# Mutations in an antibody Fv modelled against a bacterial eIF-1/SUI1 protein

The Fv covered a surface made of two helices, neighbouring strands and several loops on the putative translation initiation factor 1 (eIF-1/SUI1) from Pseudomonadota. This surface combined hydrophobic side chains, lysines and exposed backbone. All structures and effects described here were computed, with each outcome decided by prediction and none by experiment.

Target sequence: MCKQAAAPSGDGVARVRRETKGRKGKGVTTIAGLALEPLALAQLGKALKAQCGSGGTVKDGVIEIQGDHVEKVMTHLKQQGFSVKKSGG

Starting Fv: VH: QVQLVESGGGVVRPGRSLRLSCAASGFTFKNYNMNWVRQAPGKGLEWVAYINNDGDLKYYRDSVKGRFTISRDDSKNTLYLQMNSLRTEDTAVYYCARLNGIGVTSSSGSNENYVWGLGTTVTVSS VL: DIVMTQSPLSLSVTPGEPASISCRSSQSLVNLFGLNPVDWYLQKPGHSPQLLIYLASNRASGVPDRFSGSGSGTEYTLKISRVEAEDVGVYYCMQRIQKPYTFGQGTKLEIK

Predicted complex (target, then binder):
Amino acid sequence: MCKQAAAPSGDGVARVRRETKGRKGKGVTTIAGLALEPLALAQLGKALKAQCGSGGTVKDGVIEIQGDHVEKVMTHLKQQGFSVKKSGG
Amino acid sequence: QVQLVESGGGVVRPGRSLRLSCAASGFTFKNYNMNWVRQAPGKGLEWVAYINNDGDLKYYRDSVKGRFTISRDDSKNTLYLQMNSLRTEDTAVYYCARLNGIGVTSSSGSNENYVWGLGTTVTVSS
Amino acid sequence: DIVMTQSPLSLSVTPGEPASISCRSSQSLVNLFGLNPVDWYLQKPGHSPQLLIYLASNRASGVPDRFSGSGSGTEYTLKISRVEAEDVGVYYCMQRIQKPYTFGQGTKLEIK
């Protein structure tokens, strides 16, 4: 299994991917590489959880949303003006 | 150094087409959202079009919708503006621009890299 | 579309004196994160626009500290504490909270 290096805090390109390792069912959708302060990151995580109708966590600069929401998350982030990439896993 | 260089301007009659190009260098072009901004002679700045970094989200000012198409070729580090059905009111200097830095908000980033080209002139006259 | 209205449209200033330019928007410019995506540009004669202030109040790299920005909601201000000859040009505010992005009309600053 190939694991990408942690996104550098300065580049600000949102990298969205589905991760299923060690998880039942749908896995999670992760968003990394955001150059946001912790409060702003938490606010974005809250908005994404609401948009996806799913639970999730925010830790270590990464937002996790339960389930497979890659396309919905990418659409929302693009509309907010982020540079967004779909990461492979 | 970060640079944007526009080309493809010229003098054309109303109803004709032009394609503007913007060559980017000094940064990872494919990571950034890009814009066209224009300025009619003696007038203010006017935003024209936007394309996001992966090219699937595009926005236009109302007066150019249906006539202009923004696009990008990341393998050539080039932004384009296809301008069809040109009108005299489209006469302007056209700038290629990166108007926001990485991300929408960056209170930790003291240096948002806004980059403007030198502009290319489009004159539409009969 | 969000209308950005600048005042004044023209300034003539004695070197060393302050200048103040306001920009009013037709609606609040607060984004999802509580920030104000309003930028200020200076276009010197014969040049492309250059960024002075981003997100209402942050000076861009290399911009002298005599330039400052403030404001929230629908009112934004650019101040120059002591105008210098090199400050001549046209100043623009711009909102980037939503497309279409829109500029103010510009404020021409001249030296007396």
């Amino acid at each position: 299994m190939c694991k990408q290096a942690a996104a550098p805090s300065g580049d600000g390109v949102a990298r969205v991917r589905r991760e299923t390792k060690g998880r039942k069912g749908k896995g999670v959708t992760t968003i990394a590489g955001l150059a946001l302060e912790p409060l702003a990151l938490a606010q974005l995580g809250k908005a994404l959880k609401a948009q996806c109708g799913s639970g999730g966590t925010v830790k270590d600069g990464v937002i996790e949303i339960q389930g497979d929401h890659v396309e919905k998350v990418m659409t929302h982030l693009k509309q907010q003006g982020f540079s967004v990439k779909k990461s492979g896993g | 150094q970060v640079q944007l260089v526009e080309s493809g301007g010229g003098v054309v009659r109303p109803g004709r087409s032009l394609r503007l190009s913007c060559a980017a260098s000094g940064f990872t072009f494919k990571n950034y959202n890009m814009n066209w901004v224009r300025q009619a002679p003696g007038k203010g700045l006017e935003w024209v079009a936007y394309i996001n970094n992966d090219g699937d989200l595009k926005y236009y000012r109302d007066s150019v919708k249906g006539r202009f198409t923004i696009s990008r070729d990341d393998s050539k580090n080039t932004l384009y503006l296809q301008m069809n059905s040109l009108r005299t009111e489209d006469t302007a200097v056209y700038y290629c621009a990166r108007l926001n830095g990485i991300g929408v908000t960056s209170s930790s980033g003291s240096n948002e890299n806004y980059v403007w080209g030198l502009g290319t002139t489009v004159t539409v006259s009969s | 579309d969000i209308v950005m209205t600048q005042s004044p449209l023209s300034l003539s200033v004695t070197p060393g004196e302050p200048a103040s330019i306001s920009c009013r928007s037709s609606q609040s410019l607060v984004n999802l994160f509580g920030l104000n995506p309003v930028d200020w540009y200076l276009q010197k004669p014969g040049h492309s626009p250059q960024l002075l202030i981003y997100l209402a109040s942050n000076r861009a790299s290399g911009v002298p500290d005599r330039f400052s920005g403030s404001g929230s909601g629908t009112e934004y201000t650019l101040k120059i504490s002591r105008v210098e000859a090199e400050d001549v040009g046209v100043y623009y505010c711009m909102q980037r909270i939503q497309k279409p992005y829109t500029f103010g009309q510009g404020t021409k600053l001249e030296i007396k």

Binder residues are marked HC (heavy chain) or LC (light chain), unmarked residues belong to the target, and numbering is sequential along each chain. Initially, HC Asp54, HC Asp56 and HC Leu57 surrounded Lys78, while HC Asn31, HC Asn33 and HC Asn53 made hydrogen bonds along Gly81 to Lys85. LC Phe33 lay against Ala40, Leu44 and Phe82. Each variant was compared with its parent, the best design up to that point.

## HC D54F

HC D54F decreased predicted affinity and was not kept. The aspartate had formed a salt bridge with Lys78. The variant could not be placed reliably on the target, so a poor fit of the aromatic ring is only a possible explanation.

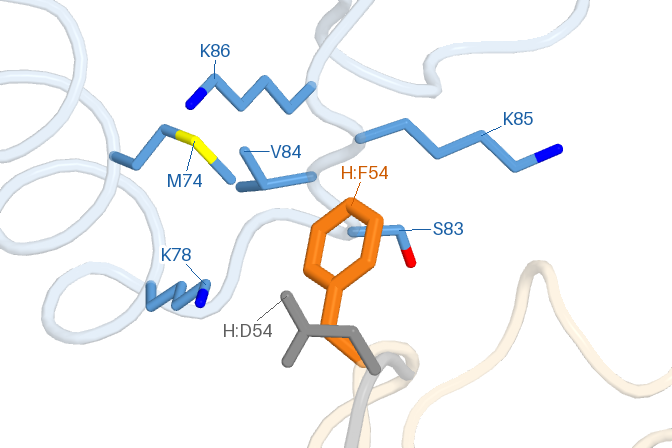
HC D54F is overlaid on the parent's pose near Lys78 and Val84, with the old side chain gray, the new one orange and target residues blue. Throughout, dashed lines are the polar contacts of just the one model drawn; the text goes by what most predictions agree on, which may be fewer bonds.

## HC N33S/V104H

HC N33S/V104H left predicted affinity about the same, and the parent was retained. HC Ser33 lacked the asparagine's hydrogen bond to the Gly81 backbone, and HC Asn31 lost its bond to Ser83. Meanwhile, HC His104 reached Asp11, Gly12 and Ala35, where valine had made no stable contact, and its neighbours gained bonds to the Ala35 and Glu37 backbone. These changes may have offset each other.

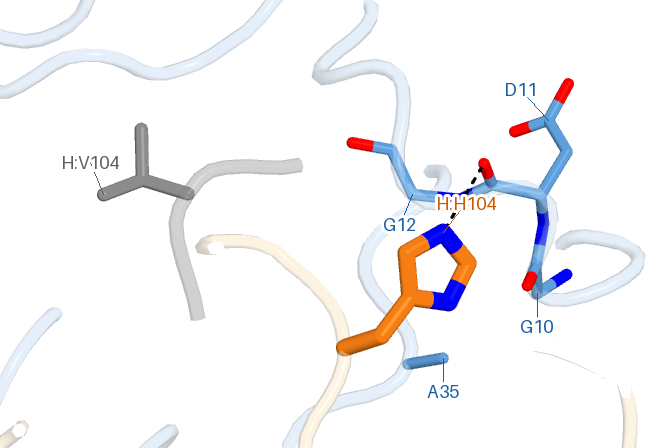
HC V104H is shown near Asp11, Gly12 and Ala35, with the parent overlaid on the new pose.

## LC L32D

LC L32D produced a predicted gain and was carried forward. Leucine had only grazed Ala47 and Gln80, whereas aspartate lay against His76 and hydrogen-bonded to Gln80, suggesting that a polar group suited this side of the helix. More distant changes may also have contributed: HC Gly103 and HC Thr105 gained backbone bonds with Ala35, HC Thr105 met Leu36, and HC Lys30 no longer sat near the like charge of Lys85.

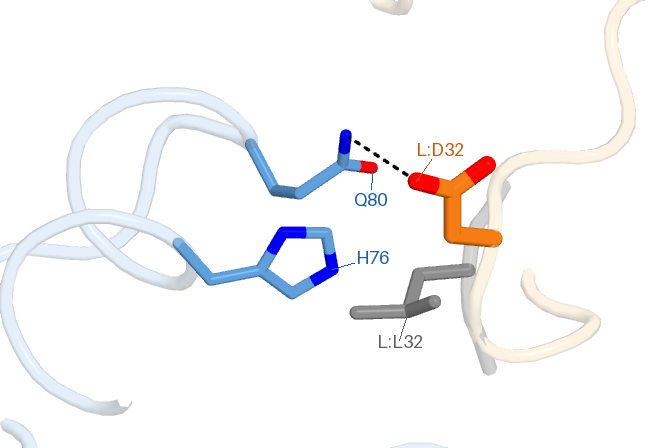
LC L32D is shown beside His76 and Gln80, with the parent overlaid on the new pose.

## HC G109S

Predicted affinity was essentially unchanged by HC G109S, which was not adopted. Glycine in this CDR-H3 position had brushed Gly10 and Ala35, and serine added a hydrogen bond to the Gly10 backbone. Such a bond may do little more than replace one to water.

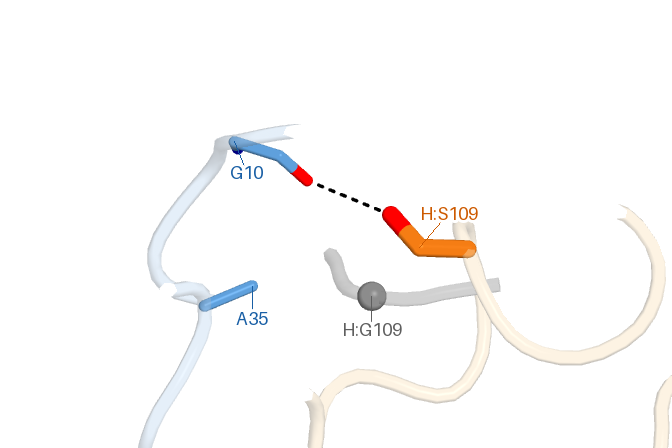
HC G109S is shown with Gly10 and Ala35.

## HC K30S/N100L

With HC K30S/N100L, predicted affinity increased, and this variant became the parent. HC Ser30 lightly touched Lys85, whereas the lysine had held no steady contact. HC Leu100 gave up the asparagine's hydrogen bond to Ser83, and LC Phe33 lost contact with His76. The contacts do not readily explain the gain, although removing a positive charge from the vicinity of Lys85 may have helped.

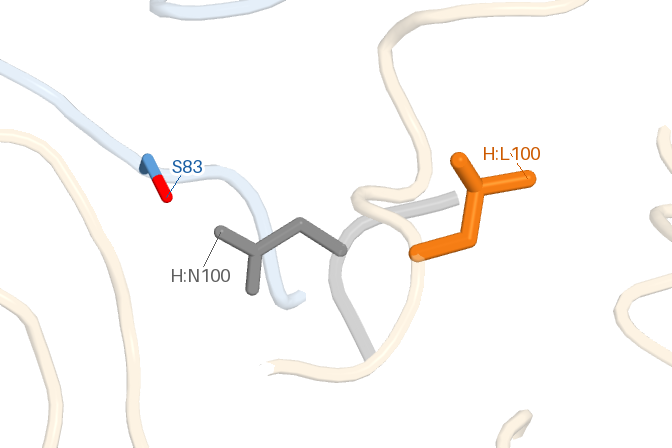
HC N100L is shown near Ser83.

## LC F33Y

LC F33Y made no appreciable difference to predicted affinity and was set aside. Tyrosine preserved the ring's packing against Gln43, Leu44 and Phe82, extended it to Ala47 and Gln80, and hydrogen-bonded to His76. The cost of desolvating the hydroxyl may have cancelled these additions.

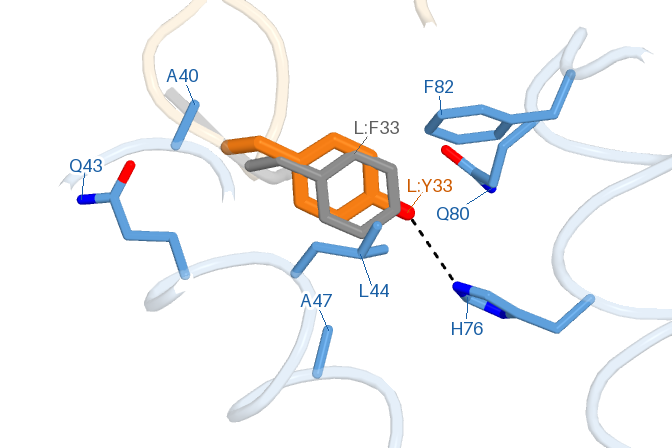
LC F33Y is shown among Gln43, Leu44, His76 and Phe82.

## HC N33S/S110Y

HC N33S/S110Y gave a predicted loss and was dropped. HC Asn33 had hydrogen-bonded to Ser83 and the Gly81 backbone, but the shorter serine scarcely reached Ser83. HC Tyr110 kept neither the backbone bond to Gly10 nor the Asp11 contact of the original serine. Both sites lost interactions, so either could have been responsible.

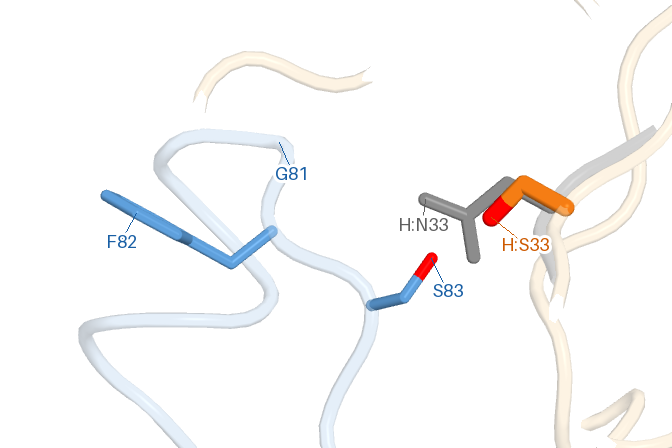
HC N33S is shown beside Gly81, Phe82 and Ser83.

## HC T105G/LC G34Y

Predicted affinity decreased with HC T105G/LC G34Y, and neither mutation was kept. HC Gly105 retained the backbone bond to Ala35 but lost the threonine's contact with Leu36 and bond to the Glu37 backbone. HC Val104 and HC Ser106 also lost interactions with Ala35. A new bond from HC Ser106 to Glu37 and fuller packing of LC Tyr34 against Gln43 apparently did not compensate.

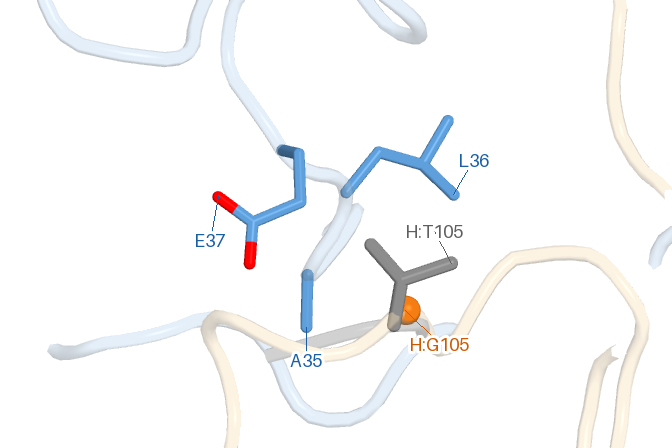
HC T105G is shown along Ala35, Leu36 and Glu37.

## HC L57M/LC F33Y

HC L57M/LC F33Y was neutral for predicted affinity, so the parent stood. Methionine kept the leucine's contact with Lys78 and added Gln79, while LC Tyr33 widened the ring's footprint and bonded to His76 and Gln80. Both mutations preserved the existing packing, which may have mattered more than the extra contacts.

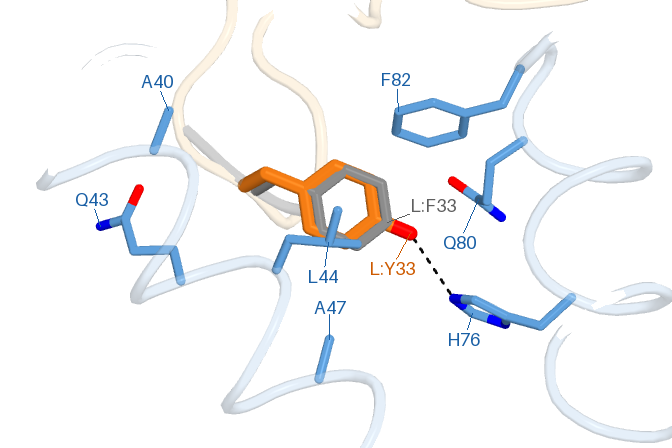
LC F33Y is shown with Leu44, His76, Gln80 and Phe82.

## HC L57E/V104F

HC L57E/V104F caused a large predicted loss and was discarded. Despite its complementary charge, HC Glu57 hardly contacted Lys78, against which leucine had packed. HC Phe104 extended the valine's Ala35 contact to Asp11 and Gly12, but HC Ser106 lost its backbone bond to Ala35. A third carboxylate beside HC Asp54 and HC Asp56, a distorted CDR-H3, or both could account for the result.

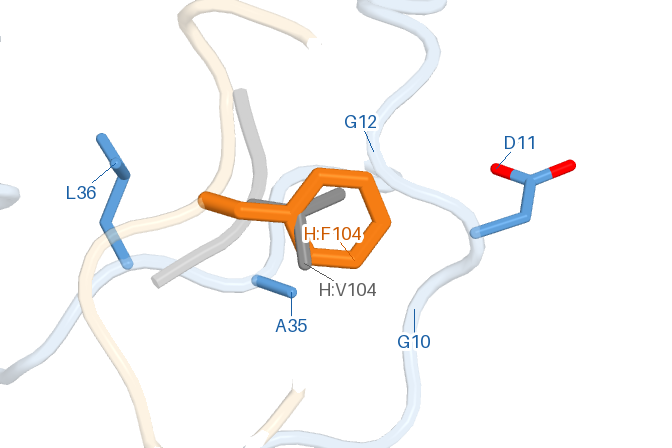
HC V104F is shown near Asp11, Gly12 and Ala35.

## HC T105I

HC T105I decreased predicted affinity and was not retained. Isoleucine kept the backbone bond to Ala35 and rested against Glu37, but the Leu36 packing and the hydrogen bond to the Glu37 backbone disappeared. Both residues are β-branched, which points to threonine's hydroxyl or smaller size as the useful feature.

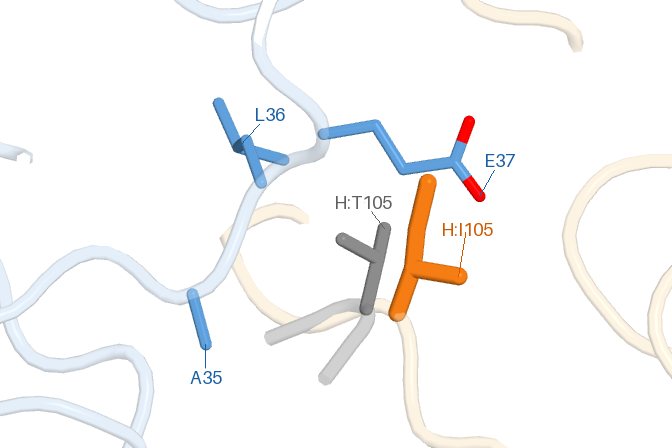
HC T105I is shown beside Ala35, Leu36 and Glu37.

## HC G103T

HC G103T led to a predicted loss, leaving the parent in place. Threonine contacted Leu36 and Phe82 and bonded to the Gly12 backbone, but the glycine's backbone bond to Ala35 was lost. HC Val104, HC Thr105 and HC Ser106 each also lost an interaction with Ala35 or Glu37. The branched side chain probably shifted CDR-H3 along the target loop at a cost that its own contacts did not repay.

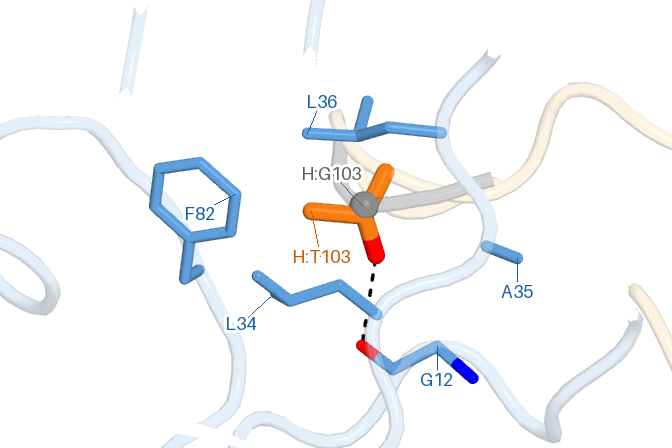
HC G103T is shown among Gly12, Ala35, Leu36 and Phe82.

## HC Y32A

HC Y32A increased predicted affinity and was carried forward. The CDR-H1 tyrosine had rested against Val13, whereas alanine made only marginal contact with Ser83. These contacts do not explain the gain, though removing the ring may have let neighbouring residues settle more favorably.

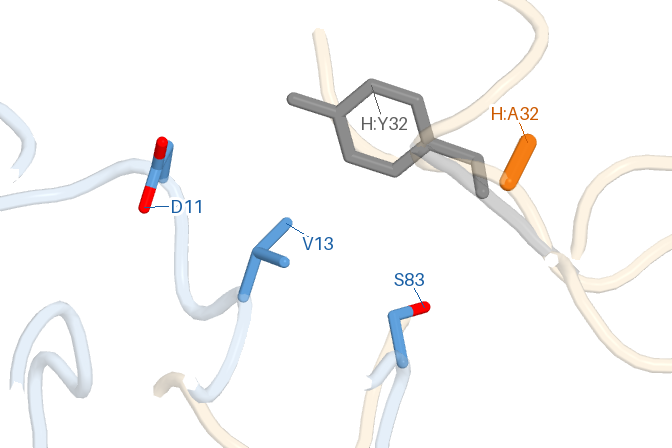
HC Y32A is shown with Asp11, Val13 and Ser83.

## HC S30I/D54Y

For HC S30I/D54Y, predicted affinity decreased sharply, and the parent was kept. HC Ser30 had hydrogen-bonded to Lys85 in this parent, which an isoleucine side chain cannot do. HC Tyr54 lay against Met74 and Lys78 without the aspartate's salt bridge. The result was consistent with poor tolerance of a ring at HC position 54, but the two effects were not separated.

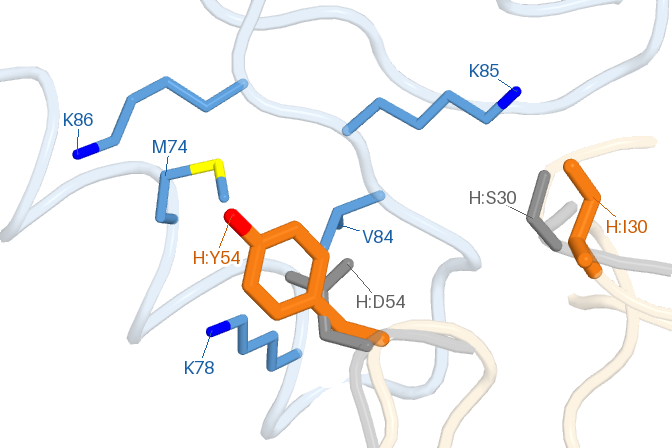
HC S30I/D54Y is shown near Met74, Lys78 and Lys85.

## HC N53F

HC N53F brought a large predicted loss and was rejected. The CDR-H2 asparagine had sat against Ser83 and hydrogen-bonded to the Val84 backbone. Phenylalanine cannot make that bond and may have been too bulky, but its contacts remained unknown because no dependable binding arrangement emerged.

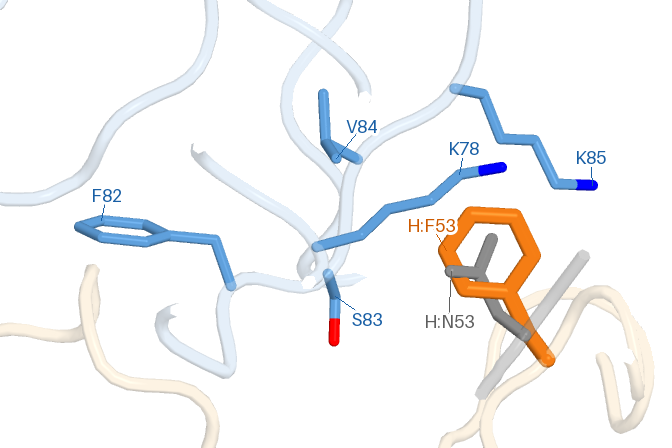
HC N53F is shown with Ser83, Val84 and Lys85.

## HC G103N/LC F33L

Predicted affinity held roughly level with HC G103N/LC F33L, which was not adopted. HC Asn103 exchanged the glycine's Ala35 bond for bonds to the Gly12 and Leu34 backbone, and contacted Leu36 and Phe82. HC Val104 lost its Ala35 packing, and HC Thr105 its bonds to Ala35 and Glu37. LC Leu33 still met Gln43 and Leu44 but no longer Gln80 or Phe82. The asparagine's new interactions may have balanced these losses.

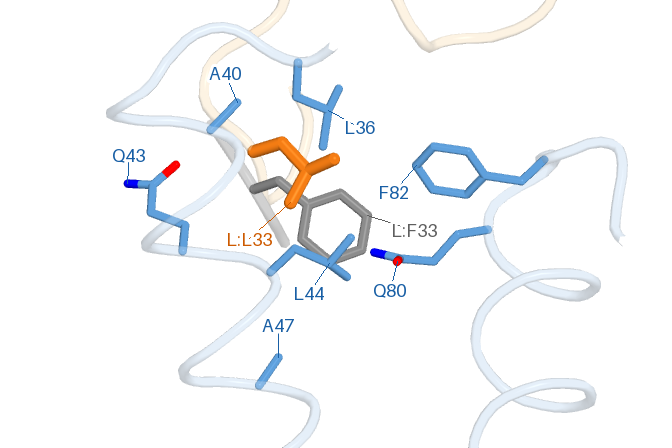
LC F33L is shown among Gln43, Leu44, Gln80 and Phe82.

## HC D54L

HC D54L had little effect on predicted affinity, and aspartate was retained. Leucine gave up the salt bridge but packed against Lys78 and Val84. Aliphatic contact thus appeared able to replace the charge, suggesting that the earlier aromatic residues were disfavored for their size or shape.

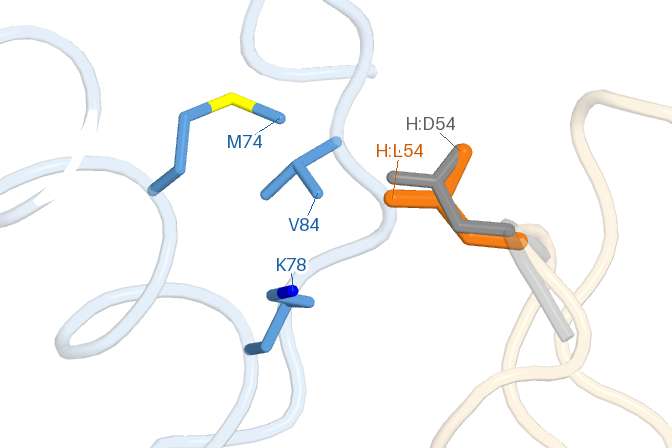
HC D54L is shown beside Met74, Lys78 and Val84.

## HC L100N

The reversion HC L100N left predicted affinity about the same, and leucine stayed. HC Asn100 regained its hydrogen bond to Ser83 while HC Asn33 lost its own, so one partner replaced another. This suggests that HC K30S drove the earlier paired gain, although the parent had since acquired HC Y32A.

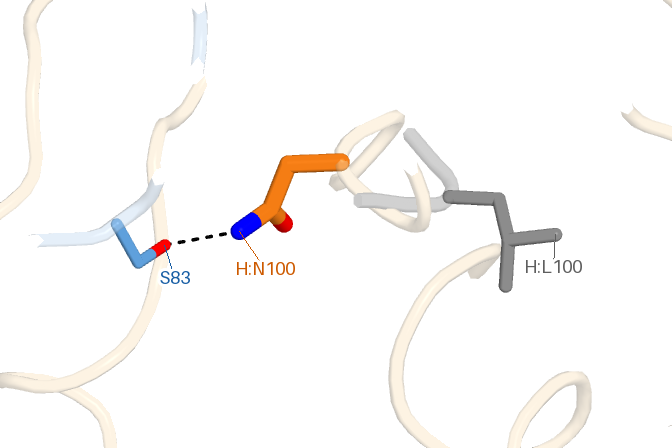
HC L100N is shown near Ser83.

## HC K30S/Y32A/N100L with LC L32D

The best design combined HC K30S/Y32A/N100L with LC L32D. It showed a large predicted gain over the starting Fv, and its interface was modelled with confidence.

Final Fv: VH: QVQLVESGGGVVRPGRSLRLSCAASGFTFSNANMNWVRQAPGKGLEWVAYINNDGDLKYYRDSVKGRFTISRDDSKNTLYLQMNSLRTEDTAVYYCARLLGIGVTSSSGSNENYVWGLGTTVTVSS VL: DIVMTQSPLSLSVTPGEPASISCRSSQSLVNDFGLNPVDWYLQKPGHSPQLLIYLASNRASGVPDRFSGSGSGTEYTLKISRVEAEDVGVYYCMQRIQKPYTFGQGTKLEIK

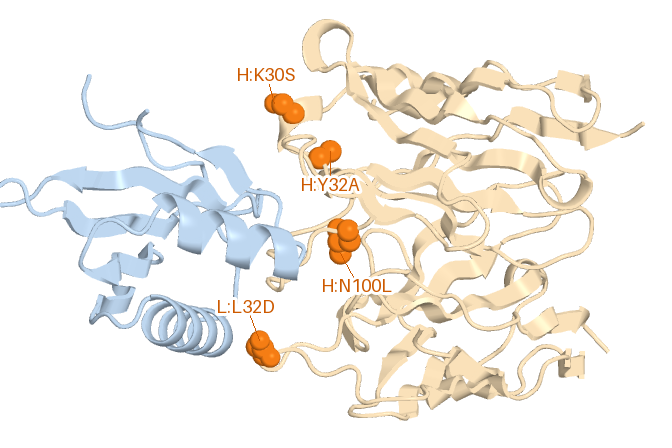
The final complex is shown with the target pale blue, the binder pale orange and the side chains that differ from the start as orange spheres.

## What the predictions favored

Along Gly81 to Lys85, the predictions favored compact polar side chains: serine at HC position 30 and asparagine at HC positions 31, 33 and 53, with a small residue at HC position 32. Lys78 was held by HC Asp54, HC Asp56 and a hydrophobic residue at HC position 57, although leucine also served at HC position 54.

In CDR-H3, HC Ile102 covered Gly81 and Phe82, and HC Gly103 through HC Ser106 lay along Ala35 to Glu37, largely through backbone bonds. Glycine at HC position 103 and threonine at HC position 105 suited this pairing. The helices were best matched by aspartate at LC position 32, near His76 and Gln80, and a hydrophobic or aromatic residue at LC position 33, against Leu44.

The predictions argued against aromatic rings at HC positions 53 and 54, threonine at HC position 103, isoleucine at HC position 105 and the combination HC L57E/V104F. Extra contacts alone often brought no predicted gain, particularly when they displaced existing backbone hydrogen bonds.